# Reading a minibinder interface on a Bacteroidota antibiotic biosynthesis monooxygenase

The binder covers a surface of this Bacteroidota antibiotic biosynthesis monooxygenase where helices and loops meet a few strands, mixing methionines and aromatic rings with charged and polar side chains. The 94-residue minibinder reaches it with its first and third helices and a long loop. All structures and binding effects here are computed, and none is measured.

Target sequence: MSLPKNNFYAVIFSSTKNDTLEGYAEMDEITMNLAKEQPGYLGYESVNHENKGIFISYWESMDAIENWRKNATHQMAKSNAKNWYKRYLSQICLVESSHLFEKE

Starting binder: SPPRTSIAETARRMMAMMYEGSPAAGRELVRIAREEGPDRVLRFAKLFRAHGFFPMGMQGGDEEDMSEEASRAANRRIDALIRELRRLQRALRQ

Substitutions are always in the binder, and each mutant is built on, and compared with, the best design so far.

## 1. I7P+L47R

Ile7, in the binder's first helix, rests against target Glu29, Ile30 and Asn33. Leu47, in its third, lies over target Gly23, Glu26 and Met27.

The pair is predicted to be very harmful. No reliable bound structure emerges, so there are no new contacts to read. Proline may disturb the first helix, and arginine may fit poorly where leucine covered nonpolar atoms.

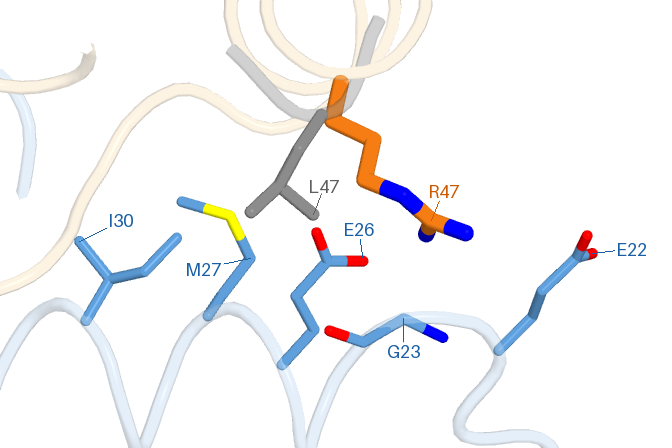
L47R near target Gly23, Glu26 and Met27, with the old side chain gray, the new one orange and target residues blue. Dashes in these pictures mark polar contacts in a single prediction; a bond that most other predictions lack is treated as absent in the text.

## 2. R12K+L47E

Binder Arg12 leans on target Leu34 and forms a salt bridge with Glu37. Leu47 is again the contact for target Gly23, Glu26 and Met27.

The result is a large predicted loss, again without a trustworthy pose. Lysine preserves the positive charge, so suspicion falls on the glutamate, placed near target Glu26. Both charged replacements of Leu47 fare badly, suggesting a nonpolar site, although neither is tested alone.

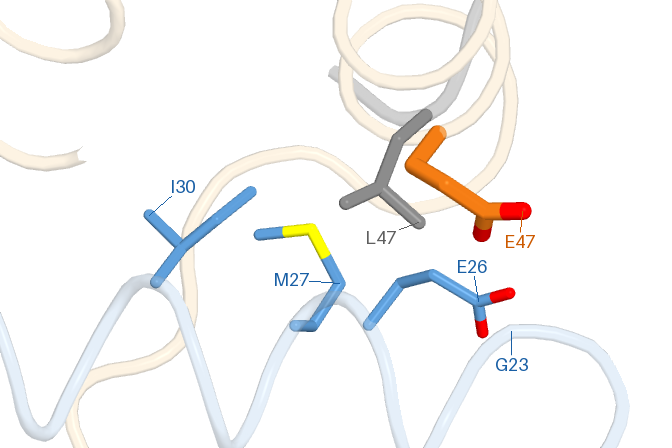
L47E beside target Gly23, Glu26, Met27 and Ile30.

## 3. R43Y+P55L

Arg43, in the binder's third helix, pairs with target Glu26. Pro55, in the long loop, sits against target Trp68 and Ala72.

This mutant is expected to be a much weaker binder. Tyr43 trades the salt bridge for a hydrogen bond, and Leu55 adds target Thr31 and Asn71, but binder Met56 loses its backbone hydrogen bond to Thr31. Proline restricts the backbone, so removing it may cost more in loop shape than leucine adds in contact.

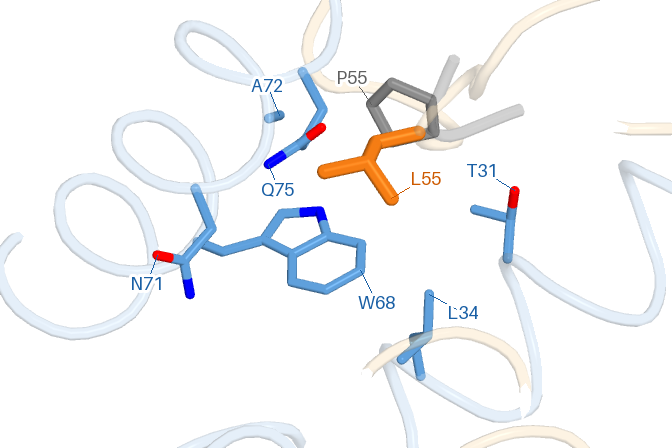
P55L among target Thr31, Trp68, Asn71 and Ala72.

## 4. E20N+M58Q

Binder Glu20 has no consistent target contact. Met58, in the loop, is surrounded by target Thr31, Met32, Ala35, Tyr41, Phe55, Ser57 and Trp68, and its backbone hydrogen-bonds to Trp68.

The substitutions are predicted to diminish binding. Asn20 only grazes target His74 and Gln75, while Gln58 keeps just a faint touch on Thr31 and Phe55. Glutamine is close to methionine in size, but its amide is probably costly to bury in this largely hydrophobic pocket.

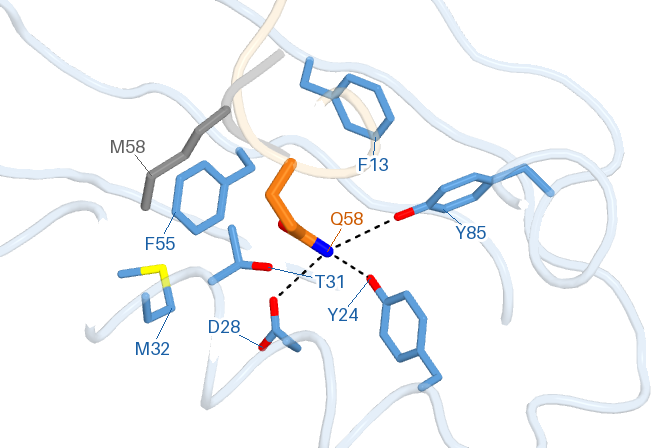
M58Q near target Thr31, Met32 and Phe55.

## 5. F53W+G60V

Both positions are in the binder's loop. Phe53 contacts target Met27, Leu34 and Ala72, while Gly60 merely brushes Ile65, Arg69, Ser90 and Ile92.

The pair brings a predicted gain and becomes the best design so far, so both substitutions carry forward. Trp53 lies against target Met27, Thr31 and Leu34, and Val60 settles against Ile65, Arg69 and Ile92. The added nonpolar surface plausibly outweighs the backbone hydrogen bonds to target Thr31 that binder Phe54 and Met56 lose, though the credit cannot be divided.

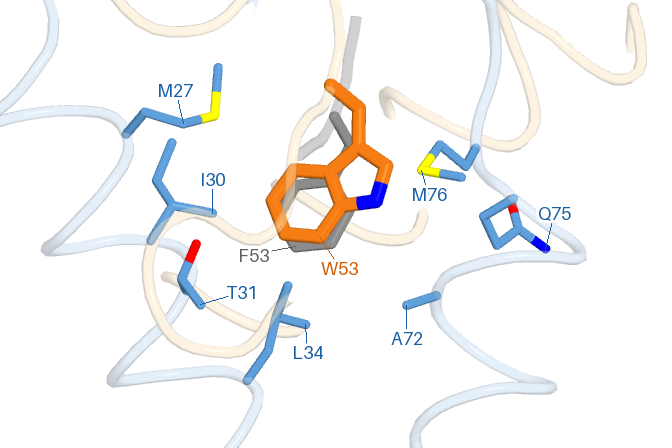
F53W with target Met27, Thr31, Leu34 and Ala72.

## 6. G52A+E63R

In the binder's loop, Gly52 lightly touches target Met27, and Glu63 rests on target Met76 and hydrogen-bonds to Tyr88.

A weaker binder is expected. Ala52 reaches target Met76, and Arg63 turns toward Arg69 and Thr73, forming a salt bridge with Glu66. Meanwhile binder Val60 slips off target Ile92. The new ion pair may come at the price of a less well seated loop.

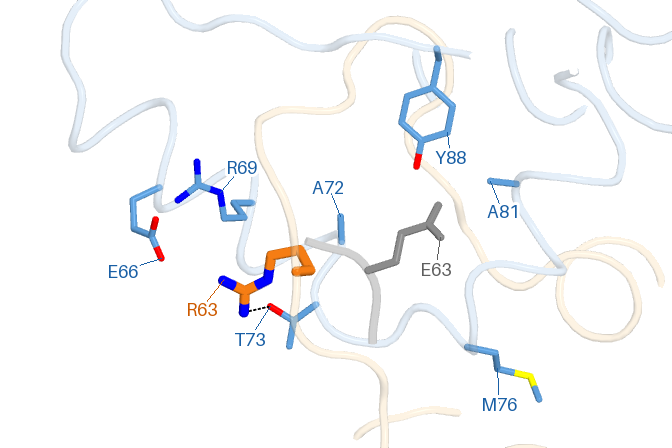
E63R near target Glu66, Arg69, Thr73 and Tyr88.

## 7. W53S+R72E

Binder Trp53 covers target Met27, Thr31 and Leu34. Arg72, in the binder's fourth helix, makes no lasting target contact.

This combination is predicted to be harmful. Glu72 also stays clear of the target, while Ser53 meets target Asn80 and hydrogen-bonds to Trp84. The ring's hydrophobic contacts vanish, and binder Phe54 loses target Ala81 and Tyr85. A small polar residue seems a poor replacement for aromatic bulk here.

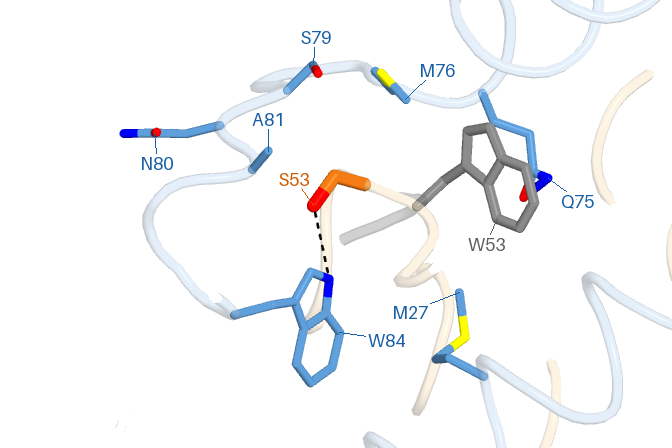
W53S near target Met27, Asn80 and Trp84.

## 8. Q59H+V60E

Binder Gln59 touches target Phe13 and makes a backbone hydrogen bond to Ser90, on a strand. Val60 sits against target Ile65, Arg69 and Ile92.

The outcome is a predicted loss. His59 keeps the backbone bond but leaves Phe13, and Glu60 gives up valine's contacts for a hydrogen bond to target Tyr88. A carboxylate probably suits the two isoleucines poorly, even with Arg69 nearby.

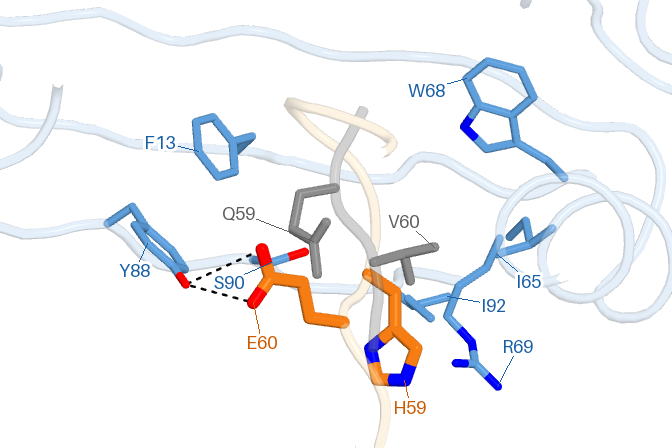
Q59H+V60E beside target Phe13, Ile65, Tyr88, Ser90 and Ile92.

## 9. H51A+F54E

His51, at the end of the binder's third helix, hydrogen-bonds to the backbone of target Glu22 and contacts Trp84. Binder Phe54 nestles among target Ala81, Tyr85 and Tyr88.

Predicted binding falls sharply, and the model cannot place the binder with confidence. Alanine cannot supply histidine's ring or side-chain hydrogen bond, and glutamate brings charge to an aromatic patch. Either could be responsible.

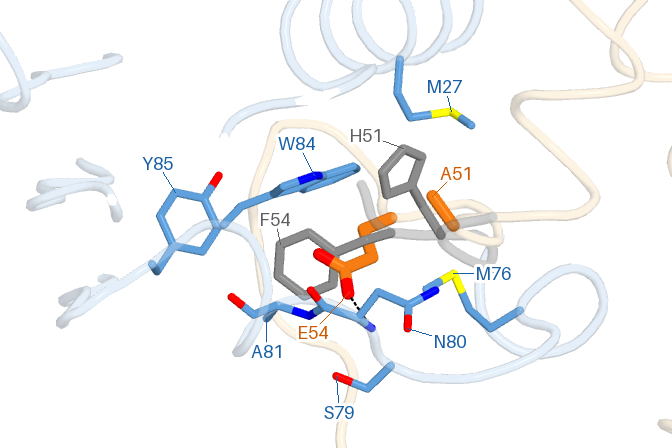
H51A+F54E near target Ala81, Trp84 and Tyr85.

## 10. R40E+F54Y

Arg40, in the binder's third helix, has no regular target partner. Phe54 occupies the patch formed by target Ala81, Tyr85 and Tyr88.

The mutant is expected to bind more weakly. Glu40 remains out of contact, and Tyr54 retains only Ala81, suggesting that even an added hydroxyl is hard to accommodate. The charge reversal may matter too, since binder Arg43 loses its salt bridge to target Glu26.

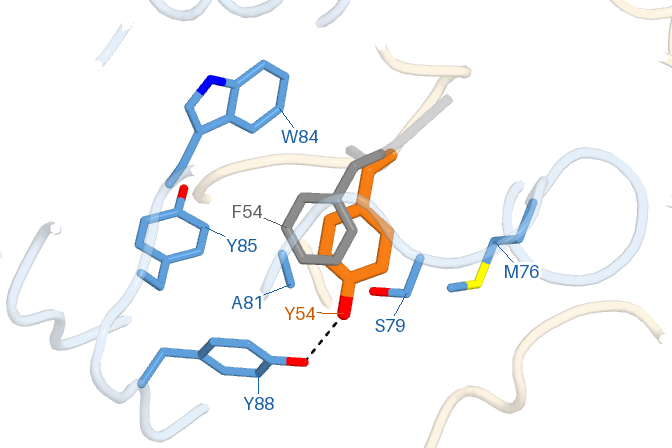
F54Y beside target Ala81, Tyr85 and Tyr88.

## 11. Y19F+R43L

Tyr19, in the binder's first helix, skims target Gln75 and Ala77. Binder Arg43 forms its salt bridge with target Glu26.

Together these are predicted to diminish binding. Phe19 shifts onto target His74, Leu43 finds no steady partner, and binder Leu47 loses target Gly23. As in mutant 3, removing the positive charge opposite Glu26 may contribute, but neither mutant isolates that effect.

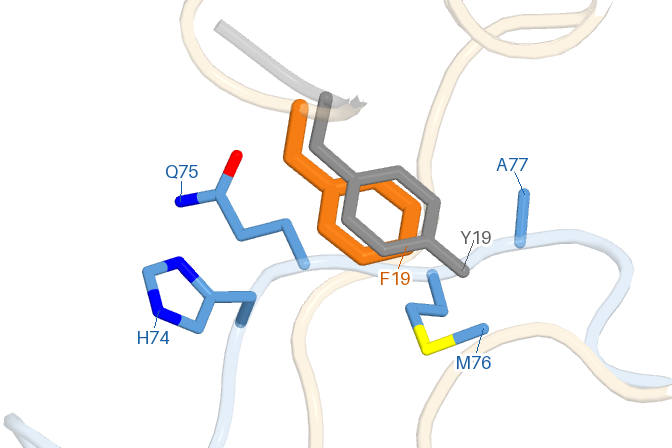
Y19F near target His74, Gln75 and Ala77.

## 12. P55I+M58F

Binder Pro55 now touches target Ala72. Met58 fills the pocket lined by target Thr31, Ala35, Tyr41, Phe55, Trp59 and Trp68.

The predicted loss is large. Ile55 adds target Thr31 and Trp68, but Phe58 holds no stable contact, and the backbone bond to Trp68 disappears. Taken with M58Q, this suggests the pocket needs both nonpolar character and a slender, flexible side chain. Losing proline may compound the problem.

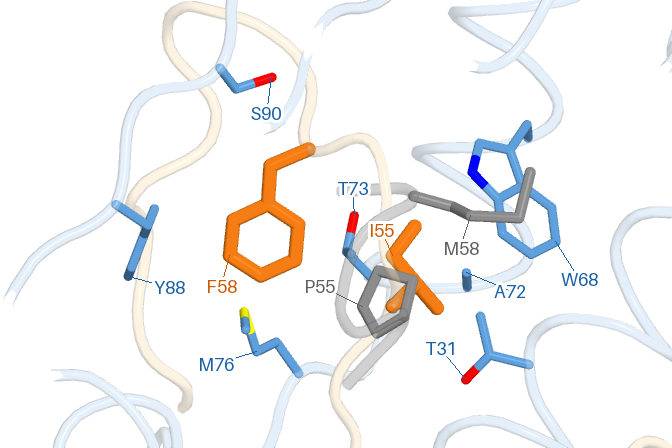
P55I+M58F near target Thr31, Trp68 and Ala72, with the old binder laid onto the new pose.

## 13. I7Y+V60L

Binder Ile7 lies against target Glu29, Ile30 and Asn33, and Val60 against target Ile65, Arg69 and Ile92.

The pair is predicted to be strongly harmful. Tyr7 loses Ile30, while Leu60 gains target Val11 and Trp68 but loses Ile92. Binder Met58 also parts from target Tyr41. Leucine's longer reach may nudge the loop out of place, although the bulkier tyrosine could equally be at fault.

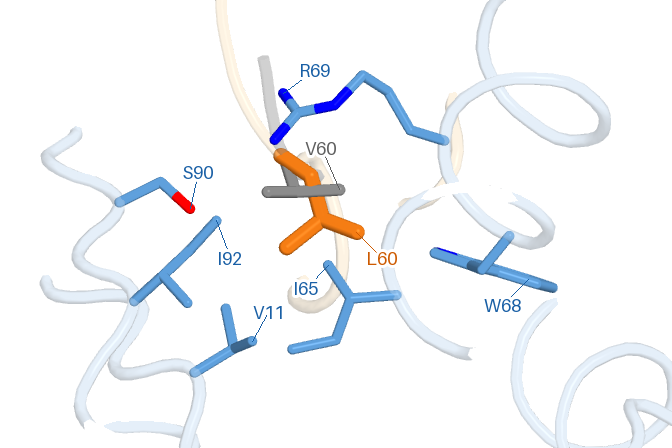
V60L among target Val11, Ile65, Trp68, Arg69 and Ile92.

## 14. Y19E+E64Q

Binder Tyr19 makes only glancing contact with target Gln75 and Ala77, as does Glu64, in the loop, with target Met76.

This mutant is expected to be a far weaker binder, and no dependable complex is obtained. Such light contacts do not explain so large an effect. Tyr19 might help support the binder's own fold, but that is speculation.

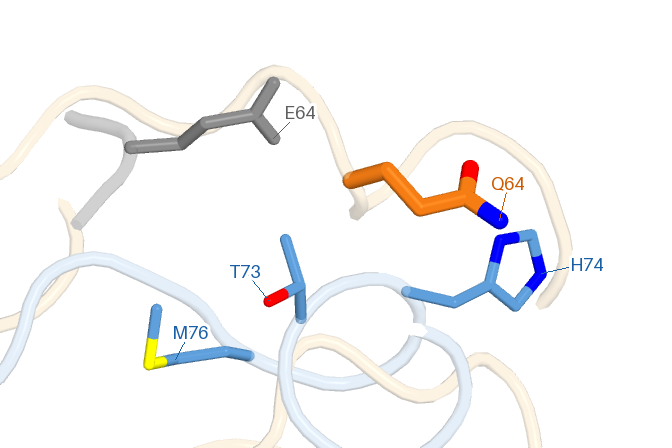
E64Q near target Thr73, His74 and Met76, with the mutant laid onto the earlier design's pose.

## 15. G26A+M66I

Gly26, in the binder's second helix, has no steady contact with the target. Met66, in the loop, just reaches target Ala77 and Lys78.

The pair is predicted to boost binding, and both substitutions carry forward in the new best design so far. Ala26 stays off the interface, and Ile66 only brushes target Gln75, Met76 and Ala77. Elsewhere, binder Tyr19 engages target Gln75, Phe48 meets Ile30, and His51 gains a backbone hydrogen bond to Asn83.

The effect may be indirect, since alanine generally stabilizes helices better than glycine. Binder Arg43 loses its salt bridge and Glu63 its hydrogen bond to target Tyr88, so neither interaction appears essential.

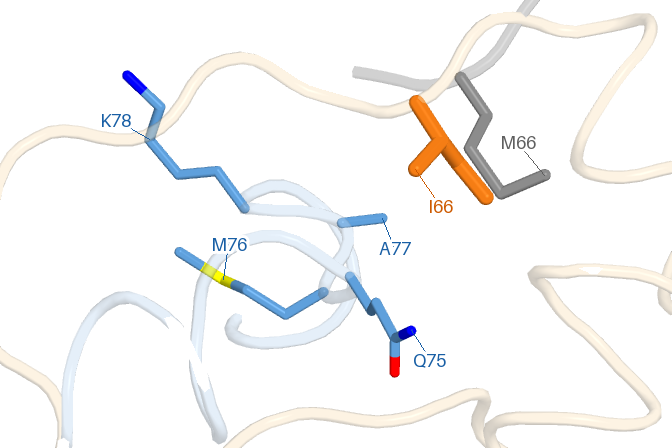
M66I beside target Gln75, Met76, Ala77 and Lys78.

## 16. Q59H+V60G

Binder Gln59 contacts target Phe13 and Tyr88 and keeps its backbone bond to Ser90. Val60 fits against target Val11, Ile65, Arg69 and Ile92.

A large predicted loss follows. His59 keeps Phe13 and Ser90 but exchanges Tyr88 for target Met76, while Gly60 scarcely reaches valine's partners. Emptying that hydrophobic site and loosening the loop is a likely cause. Mutant 8 also carries Q59H, however, so histidine may share the blame.

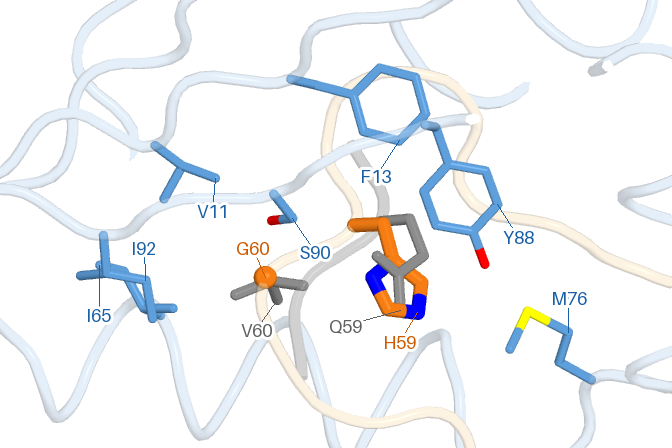
Q59H+V60G near target Val11, Phe13, Ile65, Ser90 and Ile92.

## What this target wants from a binder

The best design overall is mutant 15, carrying G26A+F53W+G60V+M66I. It is expected to be a stronger binder than the start, and its interface is modelled with confidence.

Final binder: SPPRTSIAETARRMMAMMYEGSPAAARELVRIAREEGPDRVLRFAKLFRAHGWFPMGMQVGDEEDISEEASRAANRRIDALIRELRRLQRALRQ

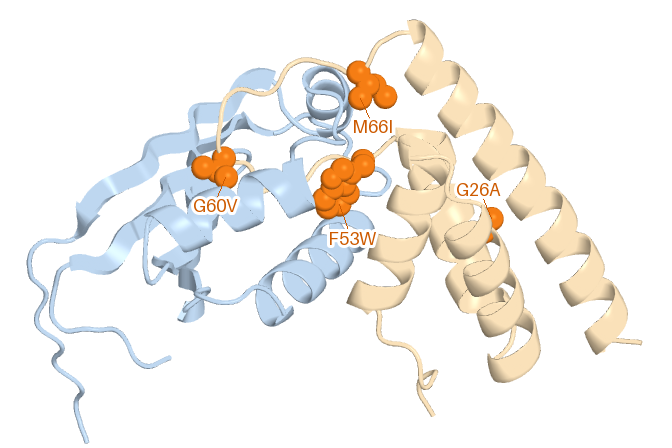
The whole final complex, with the target pale blue, the binder pale orange and side chains that differ from the start as orange spheres.

Because substitutions come in pairs, preferences at single positions are inferences. The predictions favor a largely hydrophobic binder loop: a big aromatic at 53 over target Met27, Thr31 and Leu34, phenylalanine at 54 against Tyr85 and Tyr88, proline at 55, flexible methionine at 58 in the pocket by Trp68, and compact valine at 60 against Ile65 and Ile92. Gln59 is worth keeping, with its backbone bonded to target Ser90.

On the binder's helices, they favor nonpolar Ile7 and Leu47 against the target helix that bears Glu26 and Ile30, His51 beside target Trp84, and Tyr19 by Gln75. They argue against charge at 47, 54 or 60, a polar residue at 53 or 58, a rigid ring at 58, and trading close nonpolar contact for a new hydrogen bond or salt bridge.